Mutational analysis of a minibinder designed against flavodoxin

The target is flavodoxin from Bacteroidota.

Target sequence: MEKIGIFYGSTSGSTKSVAEKLQKIFGKKAEVHDIKHADNELIEKYTNLIFGTSAWGIGDMQDDWEMFVDNLSDINFTGKKLALFGMGDQEEYPESFVDGLGTLYCRLPDKTIVVGTSDTDGYKYYFSLADNNGKFVGLALDVHSQDNLTDERLKHWAKQLESEFV

Starting binder sequence: RDVSGMTDAELVPYLRELIPEMRRAAAEPGLDPTLRDDLTRYAQFIADFLALPEPPAVLFRRIARKAQRLLRMAQ

Computed backbone of the complex, before any changes:
Amino acid sequence: MEKIGIFYGSTSGSTKSVAEKLQKIFGKKAEVHDIKHADNELIEKYTNLIFGTSAWGIGDMQDDWEMFVDNLSDINFTGKKLALFGMGDQEEYPESFVDGLGTLYCRLPDKTIVVGTSDTDGYKYYFSLADNNGKFVGLALDVHSQDNLTDERLKHWAKQLESEFV
Amino acid sequence: RDVSGMTDAELVPYLRELIPEMRRAAAEPGLDPTLRDDLTRYAQFIADFLALPEPPAVLFRRIARKAQRLLRMAQ
Repeated sequence: MEKIGIFYGSTSGSTKSVAEKLQKIFGKKAEVHDIKHADNELIEKYTNLIFGTSAWGIGDMQDDWEMFVDNLSDINFTGKKLALFGMGDQEEYPESFVDGLGTLYCRLPDKTIVVGTSDTDGYKYYFSLADNNGKFVGLALDVHSQDNLTDERLKHWAKQLESEFV
Repeated sequence: RDVSGMTDAELVPYLRELIPEMRRAAAEPGLDPTLRDDLTRYAQFIADFLALPEPPAVLFRRIARKAQRLLRMAQ
């Protein structure tokens, strides 16, 4: 499996913590970066990419991702794979669960390379922009109301990504 | 419209007004396909949500603001 670049946008620190857990699961294959300090040259180094973001209020994108996302249009994603994860709180924001994940997906210049879709089973919400025909466009995590499931969800998703990455 | 000053009772008819607005926006030629899908699905969600026997009023303003954001993205 080729090297993995994990790029996170985090304000409260929980998205960073998840990115670090993923790095521990993948080991030496994975490197973690804050999107605030990244540029296109850094992203282009990796064949396999993970982008992680938090949910914001009524579905706003995390600020650092909002400032960066338009730069992605200059990257050649040919031969790359991209997986997404997003943070949410299904009890507090059931009407916009992991909307940050859905918004980041919407802003991607190339959706054909996206892997790491996941089931909506085990979640309860009214609506999510990340829900595409009954599947999440990436991994949805809820460290507020389901943190006891975070490690299991990350391990299962990482195993799936070992088969879907280059 | 500014929803921050609306009462829960005022927000219900406003949410109903947003449904056809979002459906019209989703029908615009040349709209990004992902945004069209989001507008279509969110309009249907609002309709289903308001059809609940006692839709949680705490969510009315948040749903209206999200609808307004999607409509702005479609401009």

Every structure and every effect on binding described here comes from computation rather than experiment.

The first variant, R41T, ranks far worse than the starting design, which serves as the template until a variant improves on it. Arg41, in helix 2 of the binder, lies against the target's Phe127 and hydrogen bonds to the backbone of Asp131. With threonine, the complex cannot be modelled reliably. A short, branched side chain probably lacks the reach to cover the ring and meet the backbone beyond it.

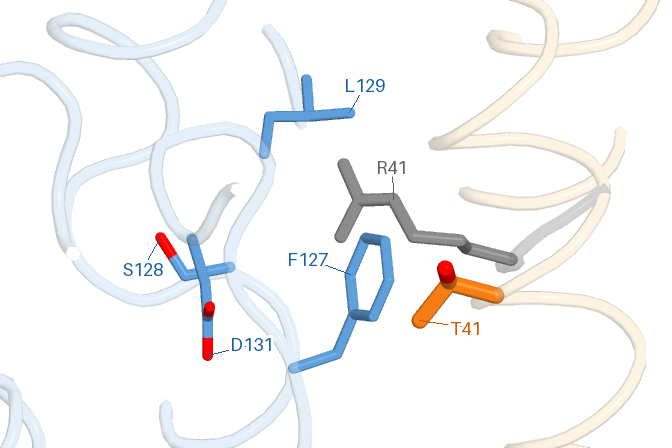
R41T near target residues Phe127, Ser128, Leu129 and Asp131, with the old side chain in gray, the new one in orange and the target's residues in blue. The close-ups each come from a single predicted structure, whose polar contacts are dashed; a bond that most other predictions lack is treated as absent in the text.

R41Y is expected to reduce affinity sharply and yields no dependable binding geometry. Tyrosine restores bulk, but it is rigid and uncharged. Taken with the threonine result, this suggests that the site depends on arginine's combination of a flexible stem and a hydrogen-bonding tip. Arg41 is retained.

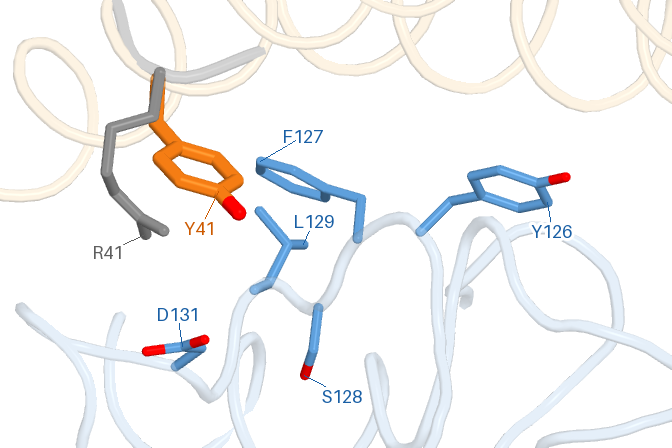
R41Y laid onto the template's pose, with target residues Tyr126, Phe127, Ser128, Leu129 and Asp131.

Predicted binding is greatly improved by D38N+F45Y. Both helix 2 positions keep their partners: Asn38 rests on the target's Leu129, and Tyr45 on its Tyr126 and Phe127. Elsewhere, binder Asp32 gains a salt bridge to Lys111 and binder Arg69 settles against Gly59, while binder Ile63 loses contact with Glu95. Removing a negative charge beside a leucine, on an acidic target, may help, as may adding a hydroxyl while preserving the ring, but the contributions cannot be separated here. This variant becomes the template.

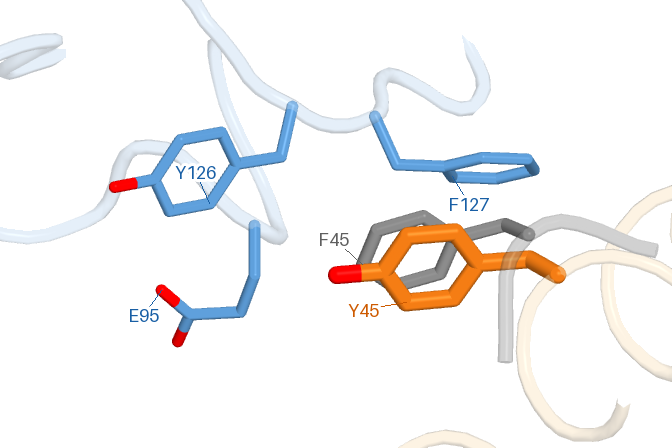
F45Y with target residues Glu95, Tyr126 and Phe127.

With Y42D, the design ranks far below the template. Tyr42, also in helix 2, packs against the target's Phe127, whereas the aspartate variant has no trustworthy placement on the target. The likely cost is the exchange of a ring for a small carboxylate, which offers little packing surface and is hard to strip of water next to a nonpolar group.

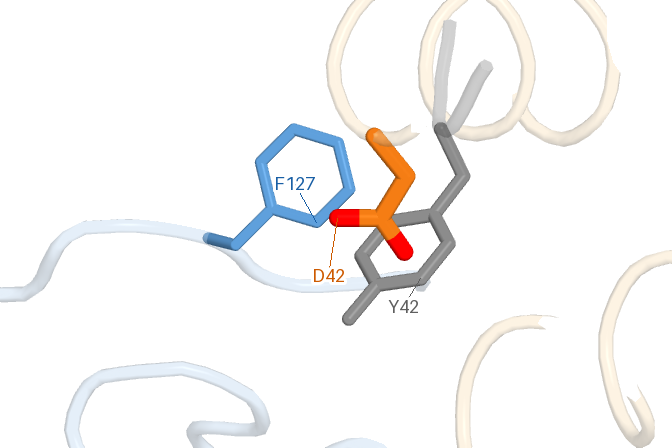
Y42D with target residue Phe127.

Y42H is expected to enhance affinity substantially. Histidine preserves the contact with Phe127 using a smaller, more polar ring. New hydrogen bonds appear from binder Arg41 to the backbone of Ser128 and from binder Lys66 to Ser96, although binder Leu70 no longer touches Leu129. One reading is that the compact ring keeps the packing that aspartate cannot supply while letting nearby side chains approach the target more closely. His42 joins Asn38 and Tyr45 in the new template.

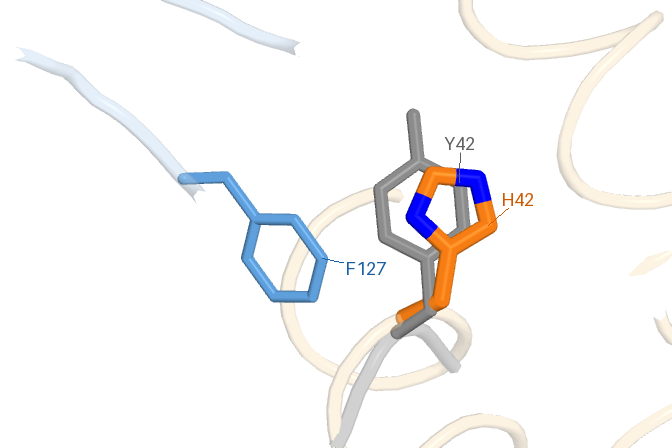
Y42H with target residue Phe127.

The mutation K66R greatly reduces predicted binding. In helix 3 of the template, Lys66 forms a salt bridge with the target's Asp99, hydrogen bonds to Ser96 and the backbone of Glu95, and leans on Leu129. Arginine keeps the positive charge, yet the model no longer places the binder with confidence. Its broad, flat guanidinium group may not fit a site arranged around lysine's compact amino group.

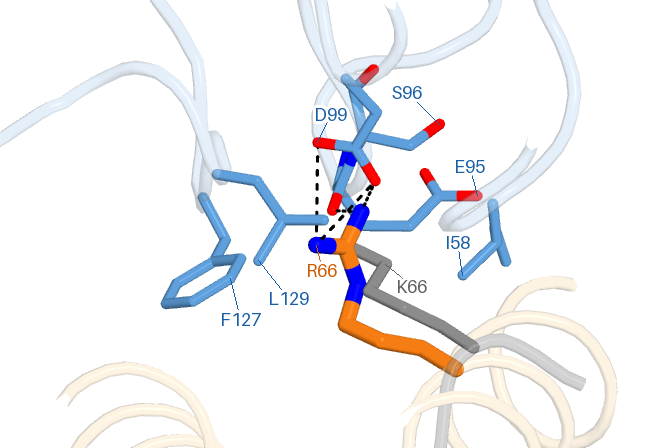
K66R with target residues Ile58, Glu95, Ser96, Asp99, Phe127 and Leu129.

R62F+R69Y ranks much worse, and its binding mode is uncertain. Both helix 3 arginines face acidic loops of the target. Arg62 forms salt bridges with Glu92 and Glu95, hydrogen bonds to the Glu92 backbone and packs against Ile58, Tyr93 and Glu95. Arg69 pairs with Asp60, lies along Gly59 and Asp60, and hydrogen bonds to the backbone of Ile58 and Gly59. Aromatic rings cannot replace these charge pairs, which plausibly explains the loss, though its division between the positions is unknown.

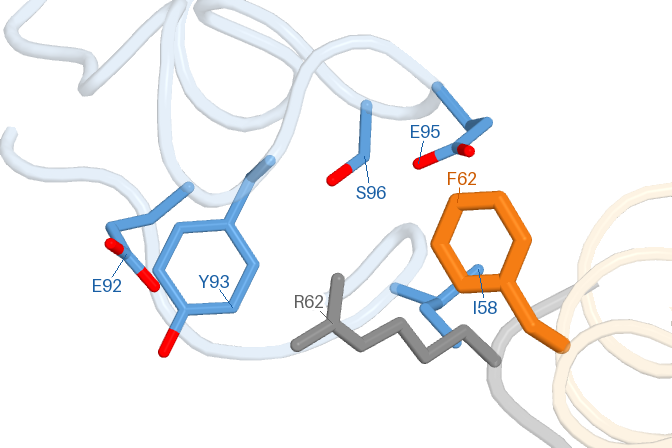
R62F with target residues Ile58, Glu92, Tyr93, Glu95 and Ser96.

For L35K, a large drop in affinity is predicted. Leu35, in helix 2, makes a nonpolar contact with Cys106 on a target helix, and the lysine variant gives no convincing complex. Positive charge suits the acidic loops, but here it probably lands on a surface with nothing to compensate it. Leucine stays in the template.

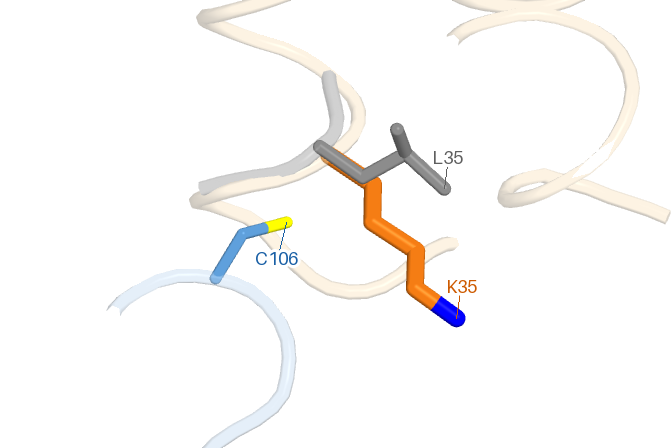
L35K laid onto the template's pose, with target residue Cys106.

T34M likewise ranks far worse. Binder Thr34 sits against the target's Tyr105, Cys106 and Lys111, and with methionine in its place no reliable arrangement emerges. The longer side chain may crowd a space that threonine already fills, so added hydrophobic bulk is not automatically useful.

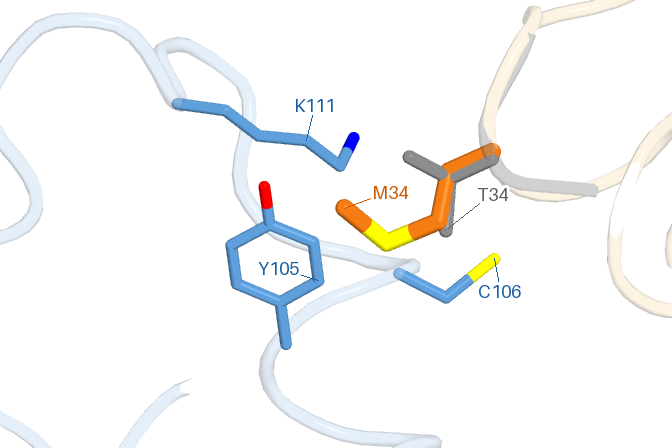
T34M laid onto the template's pose, with target residues Tyr105, Cys106 and Lys111.

Predicted binding is strongly reduced by N38D+Y45F, which restores the starting residues at both positions while keeping His42. In the template, Asn38 contacts the target's Leu129, and Tyr45 contacts Glu95 as well as Tyr126 and Phe127. The reverted design cannot be positioned with any certainty. The Asn38 and Tyr45 pair therefore appears to matter alongside histidine too, although this variant again does not distinguish between them.

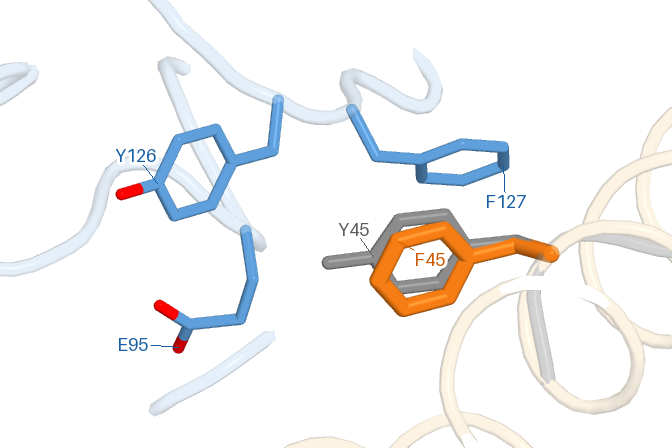
Y45F laid onto the template's pose, with target residues Glu95, Tyr126 and Phe127.

R62L is expected to reduce affinity markedly, and it leaves the binding geometry unresolved. Leucine could in principle pack against the target's Ile58 and Tyr93, but it cannot pair with Glu92 and Glu95 or donate a side-chain hydrogen bond. Because Arg69 is intact, losing Arg62 alone is enough for a large predicted penalty, probably through the loss of these polar interactions.

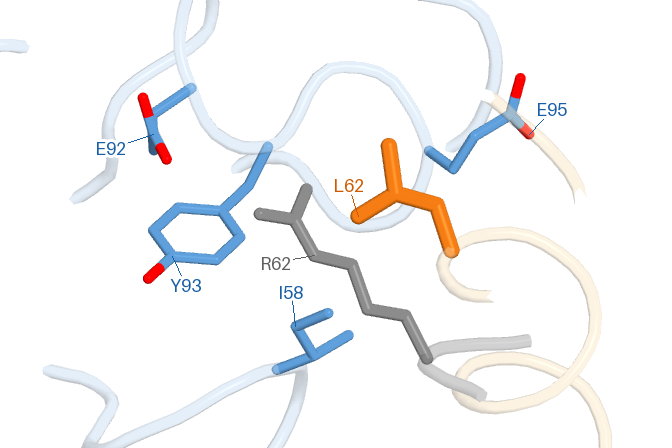
R62L with target residues Ile58, Glu92, Tyr93 and Glu95.

The combination R62P+R69L falls far below the template in rank and produces no credible complex. Neither replacement can sustain the salt bridges to the target's Glu92, Glu95 and Asp60, and proline may also distort helix 3. Since changing position 62 alone is already costly, the result says little about Arg69 by itself.

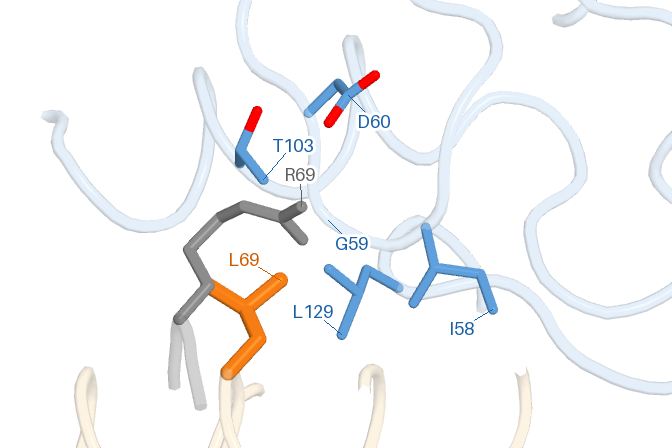
R69L with target residues Ile58, Gly59, Asp60, Thr103 and Leu129.

K66S brings a large reduction in predicted binding, again without a well-defined binding mode. Serine can hydrogen bond, but it is uncharged and probably too short to reach the target's Asp99 and Ser96 or to cover Leu129. Read together with K66R, this implies that the position needs the length, charge and small head group of lysine at once.

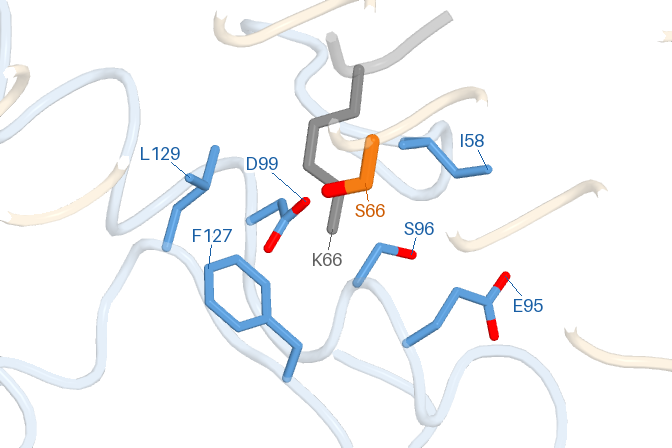
K66S with target residues Ile58, Glu95, Ser96, Asp99, Phe127 and Leu129.

D2E+Y45F ranks much worse than the template. Binder position 2 lies in a loop and has no persistent contact with the target as either residue. Phe45 keeps the contacts that tyrosine makes with Glu95, Tyr126 and Phe127, and binder Ile63 regains Glu95. However, the hydrogen bonds from binder Arg41 to Ser128 and from Lys66 to Ser96 disappear, as does the contact of binder Met73 with Cys106. Losing the hydroxyl may shift the interface slightly, but an indirect effect of D2E cannot be excluded.

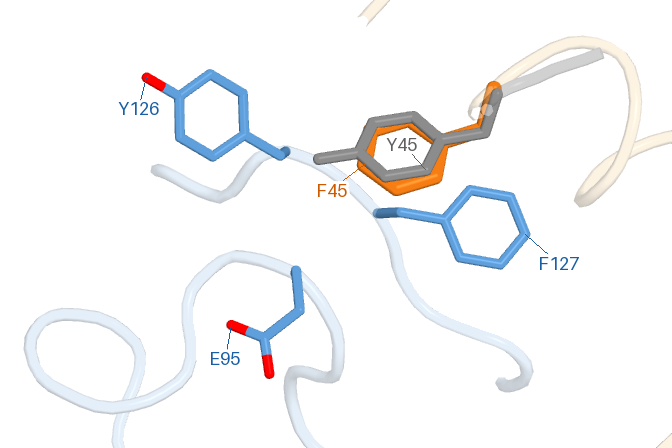
Y45F, from D2E+Y45F, with target residues Glu95, Tyr126 and Phe127.

With Y45F+L59N, predicted binding is essentially unchanged. Phe45 again keeps its partners. In helix 3, Leu59 packs against the target's Glu95 and Tyr126, whereas Asn59 only grazes Glu95. Binder Pro56 and Val58 now meet Tyr126 and Ile63 meets Glu95, while Arg62 loses its packing against Glu95 and Met73 leaves Cys106. The new contacts may offset the lost ones, which would make the value of the Tyr45 hydroxyl dependent on its surroundings. Neither mutation is carried forward.

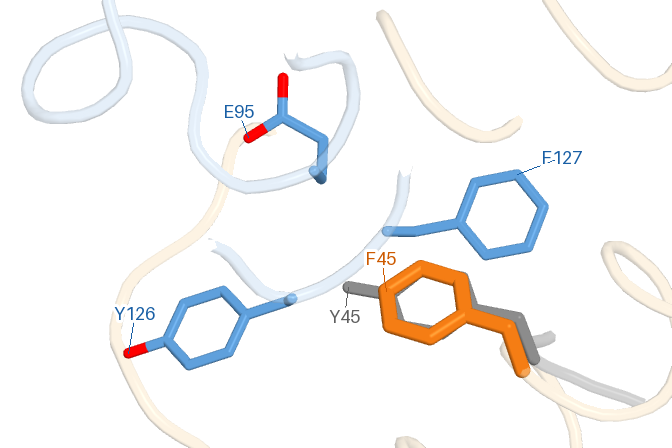
Y45F, from Y45F+L59N, with target residues Glu95, Tyr126 and Phe127.

The best design overall is thus D38N+Y42H+F45Y, which ranks far better than the starting design and has a confidently modelled interface.

Final binder sequence: RDVSGMTDAELVPYLRELIPEMRRAAAEPGLDPTLRDNLTRHAQYIADFLALPEPPAVLFRRIARKAQRLLRMAQ

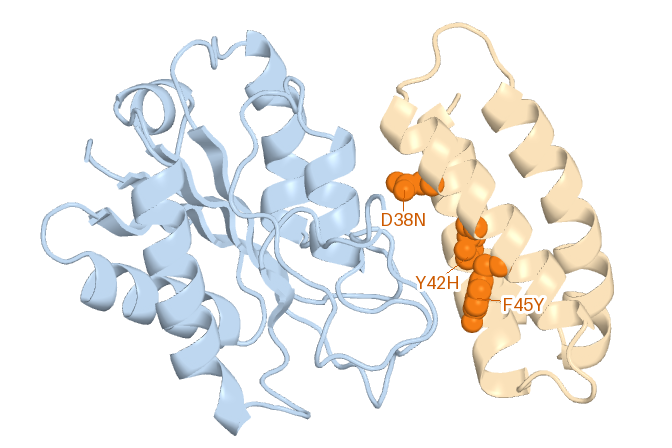
The whole final complex, with the target in pale blue, the binder in pale orange and the side chains that differ from the start as orange spheres.

The predictions favor a binder that meets this target's acidic loops with specific basic side chains from helix 3. Arg62 serves the target's Glu92 and Glu95, and Lys66 serves Asp99 and Ser96. Nonpolar residues at position 62 are disfavored, as are both serine and arginine at 66. Arg69 complements Asp60 and the adjacent backbone, although its contribution is never isolated.

Along helix 2, the predictions favor Arg41 reaching across the target's Phe127 to the backbone of Ser128 and Asp131, and a compact ring at position 42, where histidine outranks tyrosine and aspartate is best avoided. Neutral Asn38 beside Leu129 and Tyr45 against Tyr126 and Phe127 are preferred as a pair, though phenylalanine at 45 is tolerated when accompanied by Asn59. Near the target's Cys106, the preferred binder residues are the small Thr34 and the nonpolar Leu35, with extra length at the former and charge at the latter both expected to weaken binding.